Client: What surface of the target does this binder cover?

Consultant: The target is the eukaryotic large ribosomal subunit protein uL11. The binder covers part of a sheet, the helices beside it and the loops between them.

Client: Here is the target: MPPKFDPNEIKVVYLRCTGGEVGATSALAPKIGPLGLSPKKVGDDIAKATSDWKGLKITVKLTIQNRQAQIEVVPSASALIIKALKEPPRDRKKQKNVKHCGNITFDEIVNIARQMRHRSLARELSGTIKEILGTAQSVGCNVDGRHPHDIIDDINSGALECPAS

And the starting binder: PSEEEEENLFEVAEEAFEDGDYYDALELIYEFIEEYGNSGNRRILRRARRIVRELARILGPYVPELRELERRFRRLQ

This is the structural model for those sequences.
Amino acid sequence: MPPKFDPNEIKVVYLRCTGGEVGATSALAPKIGPLGLSPKKVGDDIAKATSDWKGLKITVKLTIQNRQAQIEVVPSASALIIKALKEPPRDRKKQKNVKHCGNITFDEIVNIARQMRHRSLARELSGTIKEILGTAQSVGCNVDGRHPHDIIDDINSGALECPAS
Amino acid sequence: PSEEEEENLFEVAEEAFEDGDYYDALELIYEFIEEYGNSGNRRILRRARRIVRELARILGPYVPELRELERRFRRLQ
């Protein structure tokens, strides 16, 4: 039988997984089994909750109370960019160094920055936009047909003005 | 906040860093510092400092706010 635990106490568990799939069951079971949850059921719930992120590496936050797990998807900037490019979900594993030859508009970058604003290190939206542009460079895509670094340079010099919000 | 939850969040950030998902790792480390930076677990904070330093080396040309993160992190421990 599992050890006793206080079911009213809130426990938080984070795990990284591929959307629509749960990582190795062995990683999930030690974290939630002692809390009185079924690793299989929670794993199925995670796969269901992350179906919109199929094939993308994401972080999942489990908030556990009263032998129930509330599942929250913590999307990454890279996952949002790849989703905006509409690339197939499985190609990233097959070709680790493949550049995504797609193009995304600056408006889409700004929209992603707004979605990520509350998790950003930057004090202003322009800094968050630069974080997303740096991610786009790492992914290997262009922004408005330009290299993301060139757009970052324009923002830093003041040649390109970003929205305040 | 429990020490187990602190270590779990850090380990997820470390996994993202090891996977090469540097902006994910950065976001998770920032959350870690906001939630647990004053917790007093010096081993975990020392490991986190190393990751922040590596992220600053890799991403610093693109994310100048990383200097501020390093500065804040230095003040914690």

Consultant: Every structure and every change in binding we discuss is a prediction, not a measurement. I compare each step with the template, the best design so far.

Client: Is the N8I, V12D, E68Y, L69Y variant going to bind the target worse?

Consultant: Yes, far worse by prediction, with no reliable pose. In the template, binder Asn8 hydrogen-bonds to the backbone of target Tyr14, and binder Val12 rests on target Tyr14, Leu15 and Arg16. Isoleucine cannot make that bond, and aspartate suits packing poorly. The tyrosines replace contacts with target Arg123 and Leu121, so blame could be shared.

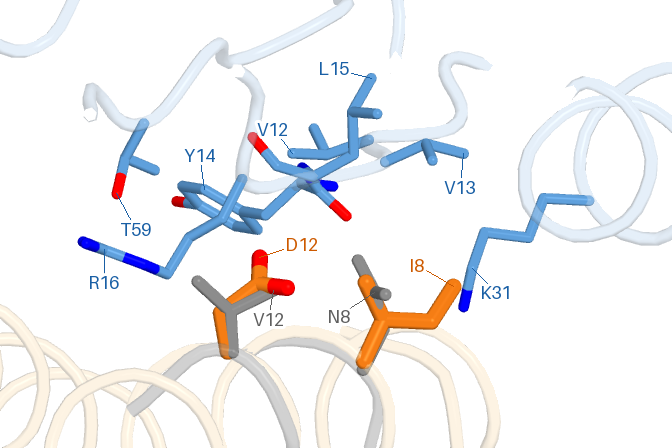
N8I and V12D overlaid on the template's pose near target Tyr14, Leu15 and Arg16, with old side chains gray, new ones orange and target residues blue. Each close-up shows one of several predicted models, with close polar atoms joined by dashes; the text follows the consensus of the predictions, so the two can differ.

Client: Does binding survive E5Q, Y62A and L69D intact?

Consultant: Yes, it is predicted intact, and the template stays. Binder Gln5 loses a bond to the backbone of target Val12, Ala62 gives up most of the tyrosine's contact, and Asp69 sits near the like-charged target Glu131. A new salt bridge from binder Glu65 to target Lys130 may compensate.

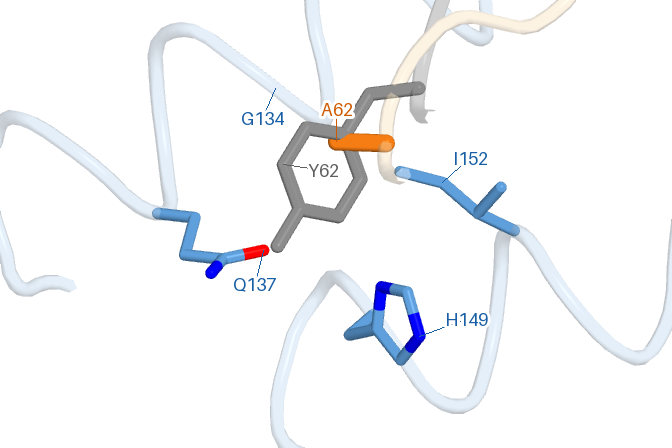
Y62A beside target Gln137, His149 and Ile152.

Client: Say we engineered D21E, E65P and L69M into the binder. Gain, loss, or no real change?

Consultant: No real predicted change, so the template stays. Binder Glu21 trades a salt bridge with target Arg16 for contact with target Lys57. Binder Pro65 and Met69 still lean on target Ala122 and Leu121, respectively.

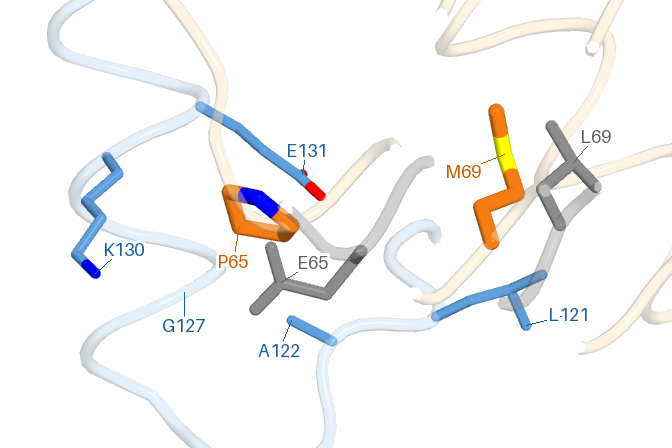
E65P and L69M near target Leu121 and Ala122.

Client: Will E31A with E68R bind worse?

Consultant: No, about equally in the model, and neither is kept. Binder Ala31 loses the hydrogen bond to target Tyr14, and Arg68 turns a salt bridge with target Arg123 into a meeting of like charges. Both original contacts seem dispensable.

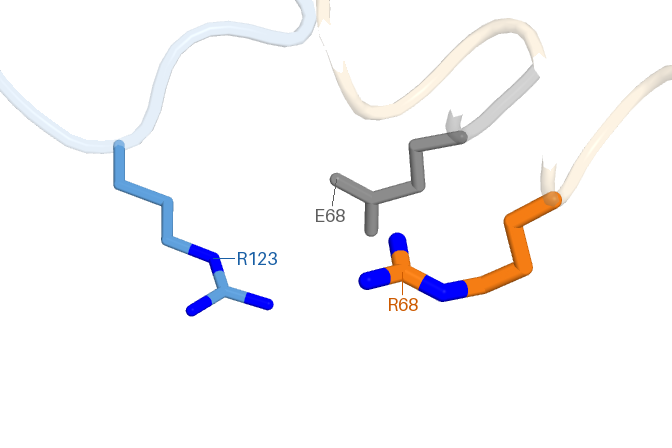
E68R beside target Arg123.

Client: Does binding survive E5W, N8M and D24F?

Consultant: No, it is predicted to weaken greatly, leaving no dependable pose. Phenylalanine cannot reproduce binder Asp24's salt bridge to target Arg16 or its bond to target Ser76. The other changes remove polar groups that bond to the target's strand backbone. Any of these could matter.

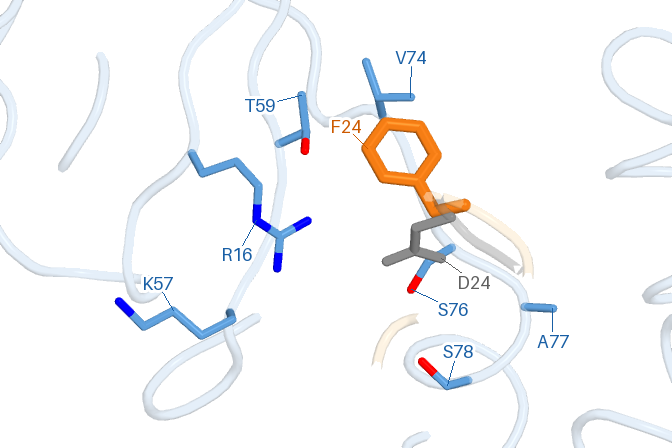
D24F near target Arg16 and Ser76.

Client: Say we introduce D21E and Y23H. Gain, loss, or neither?

Consultant: A predicted gain, and this becomes the template. Binder Tyr23 only packs against a target helix, whereas His23 hydrogen-bonds to target Thr135 and Ser138. A smaller polar ring plausibly suits those hydroxyls. Binder Glu21 now only grazes target Arg16, but the paired changes leave the credit uncertain.

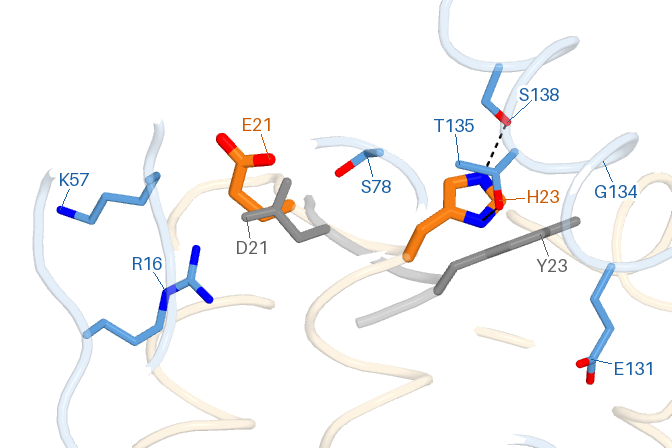
Y23H and D21E with target Thr135, Ser138 and Arg16.

Client: Is the V12S, E15Q, V63Y, L69M variant going to bind worse?

Consultant: Yes, far worse in the model. Binder Ser12 replaces valine's packing with a bond to the target's backbone, while Gln15 and Met69 keep their partners. Bulky binder Tyr63 adds contacts around target Gly127 and Glu131, but the pose shifts and binder His23 loses its hydrogen bonds. The new contacts may come at the expense of overall fit.

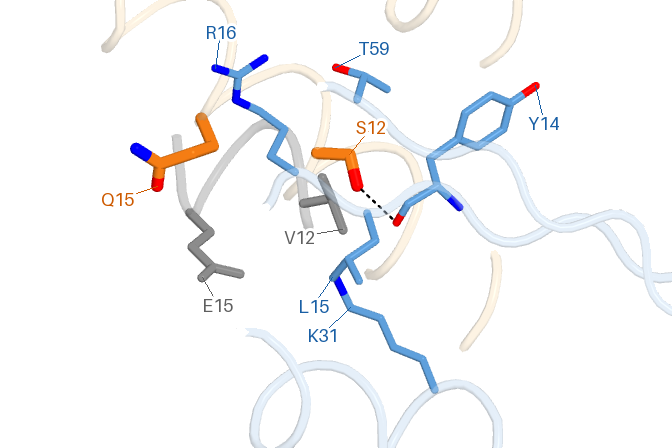
V12S and E15Q near target Tyr14, Leu15 and Arg16.

Client: Does binding come through E27N, Y62H, E65L and L69A intact?

Consultant: No, it is predicted to weaken. Binder Glu27 bonds to the backbone of target Ala77 and touches target Met116, while the shorter Asn27 only meets target Ser76. Binder His62 and Ala69 make no lasting contact, and Leu65 makes little. The losses probably add up.

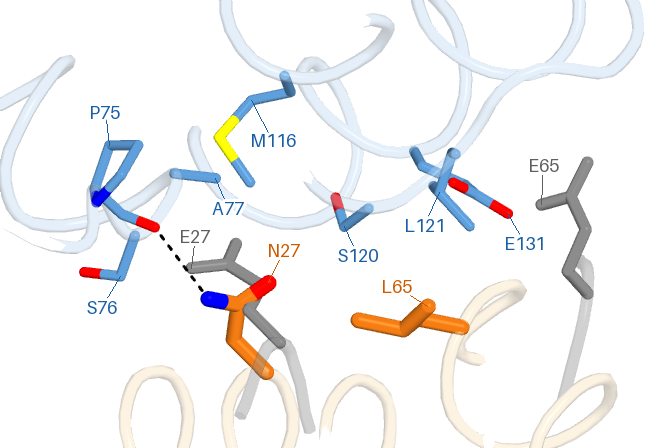
E27N and E65L near target Ala77, Met116 and Glu131.

Client: Suppose we make E31L, P61E, V63A and E65G. Gain, loss, or no real change?

Consultant: A predicted gain, and all four enter the template. Binder Glu65 sits close to target Glu131, and glycine removes that repulsion and bonds to it through the backbone. Binder Leu31 swaps polar bonds for plain packing on target Tyr14 and Arg119. Binder Glu61 bonds to target Asn156, despite the nearby target Asp153, and Ala63 stays at the margin. No single change can claim the gain.

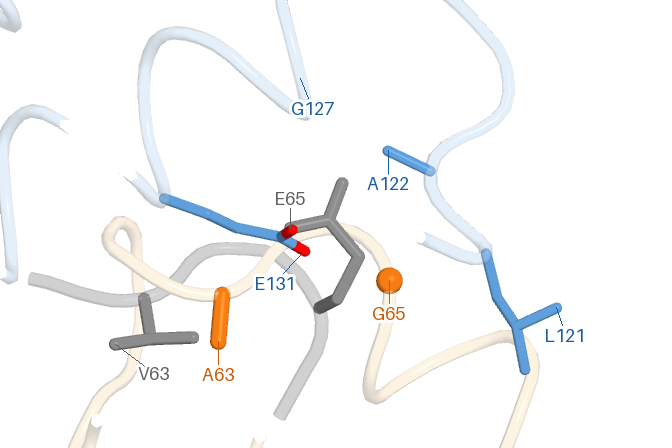
E65G and V63A near target Leu121 and Glu131.

Client: Will E5Y with E34D bind worse?

Consultant: Yes, the prediction is worse. Binder Tyr5 bonds to the backbone of target Ile10 instead of Val12. Binder Asp34 loses glutamate's salt bridge with target Arg119, perhaps because it is shorter.

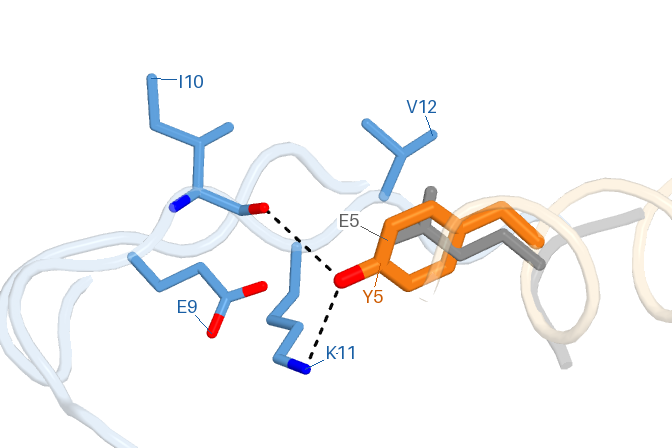
E5Y beside target Ile10, Lys11 and Val12.

Client: Does binding survive L31Y and E61Y intact?

Consultant: Yes, it is modelled as intact, and the template stays. Binder Tyr31 adds contact with target Val74, and Tyr61 lies on target Ile152 and bonds to target Asp153. Binder Glu5's bond to the target backbone and Glu34's salt bridge both go, possibly offsetting those additions.

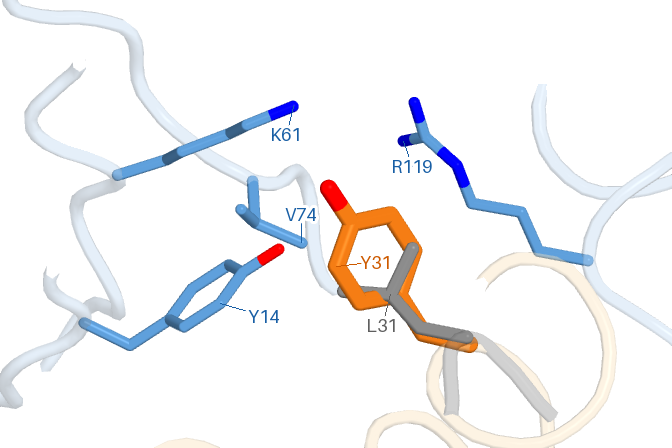
L31Y among target Tyr14, Val74 and Arg119.

Client: Say we engineered in N8Q, E27K and Y30E. Which way does binding go?

Consultant: Toward a large predicted loss. Binder Tyr30 spreads over target Arg119, Ser120 and Leu121 and bonds to target Glu131. Glu30 covers less and puts acid beside acid. Binder Lys27 gains a salt bridge with target Glu131 but loses the bond to target Ala77. Binder Gln8 keeps its hydrogen bond, so I suspect the other two.

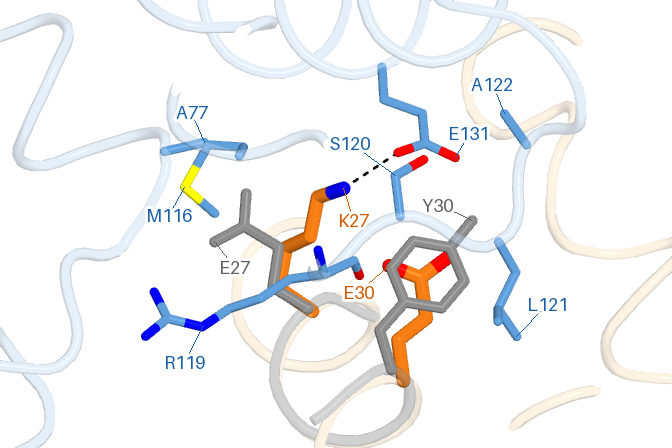
E27K and Y30E near target Ala77, Leu121 and Glu131.

Client: Is the E21D, L31E, A63V, G65E variant going to bind worse?

Consultant: Yes, far worse by prediction. These restore starting residues. Binder Asp21 keeps the salt bridge to target Arg16 but leaves target Lys57, and Glu31 regains its polar bonds. Binder Val63 presses on target Glu131, while Glu65 loses glycine's bond to it. The contacts don't explain so large a drop.

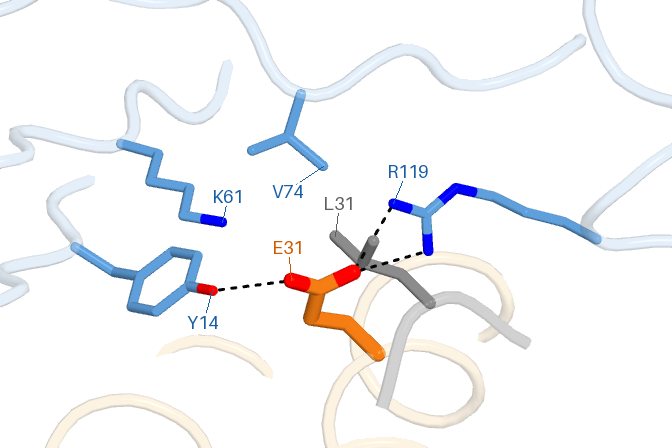
L31E near target Tyr14 and Arg119.

Client: Does binding survive just L31E and G65E?

Consultant: Yes, it is predicted intact, and the template stays. Binder Glu31 bonds to target Tyr14 and Arg119, perhaps balancing Glu65's repulsion from target Glu131. The previous loss therefore seems to need E21D, A63V or both, possibly in combination with this pair.

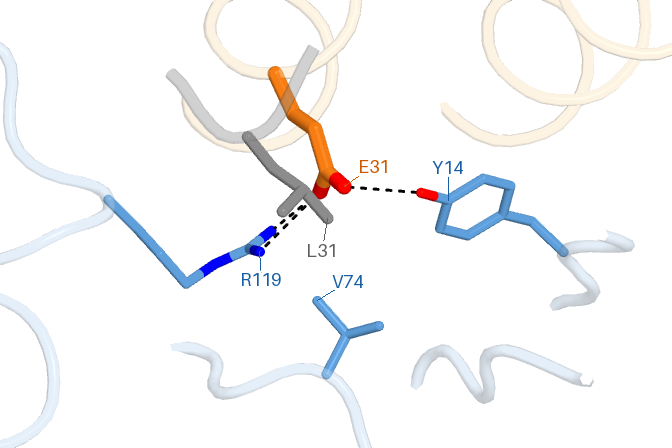
L31E with target Tyr14, Val74 and Arg119.

Client: Say we engineered in P1S, I29F and F73I. Gain, loss, or no real change?

Consultant: A predicted gain, and this becomes the template. Binder Ser1 only brushes target Lys11, and positions 29 and 73 have no steady target contact before or after. Elsewhere, binder His23 gains a bond to target Thr135, and Glu61 one to target His149. Altered packing within the binder might be responsible, but direct contacts don't explain it.

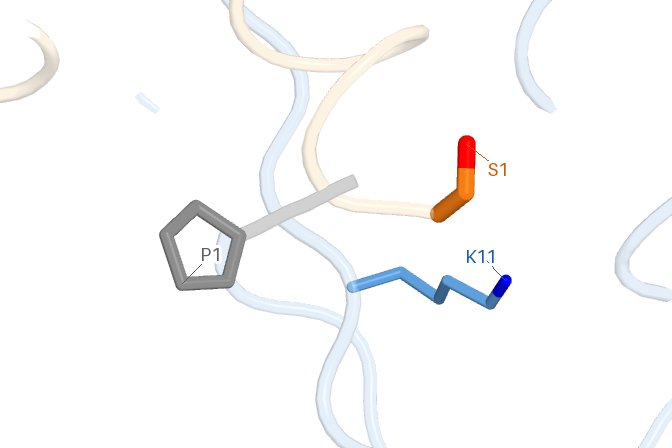
P1S near target Lys11, with the old binder overlaid on the new pose.

Client: Which design comes out best?

Consultant: That one, predicted to bind far better than the start, with a confidently modelled interface. It carries P1S, D21E, Y23H, I29F, E31L, P61E, V63A, E65G and F73I.

Its sequence is: SSEEEEENLFEVAEEAFEDGEYHDALELFYLFIEEYGNSGNRRILRRARRIVRELARILGEYAPGLRELERRIRRLQ

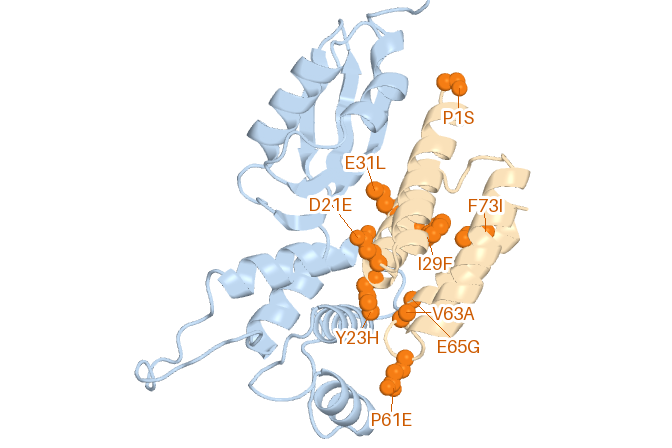
The final complex, with the target pale blue, the binder pale orange and side chains that differ from the start as orange spheres.

Client: So what does this target want from a binder?

Consultant: Along the sheet, the predictions favor binder Glu5 and Asn8 bonding to the target's backbone, nonpolar Val12 against target Tyr14, and acids at binder 21 and 24 facing target Arg16. In the middle, they favor binder Glu27 reaching the backbone of target Ala77, and Tyr30 covering the loop around target Leu121. Across the helices, they favor a polar ring at binder 23 by target Thr135, and small residues at 63 and 65 near target Glu131. Binder positions 31, 61 and 68 look more forgiving.

The predictions argue against polar residues at binder 12, a hydrophobic ring at 24, replacing Glu27, an acid at 30 and bulk at 63. Each was tried only alongside other changes, so those warnings are inferences.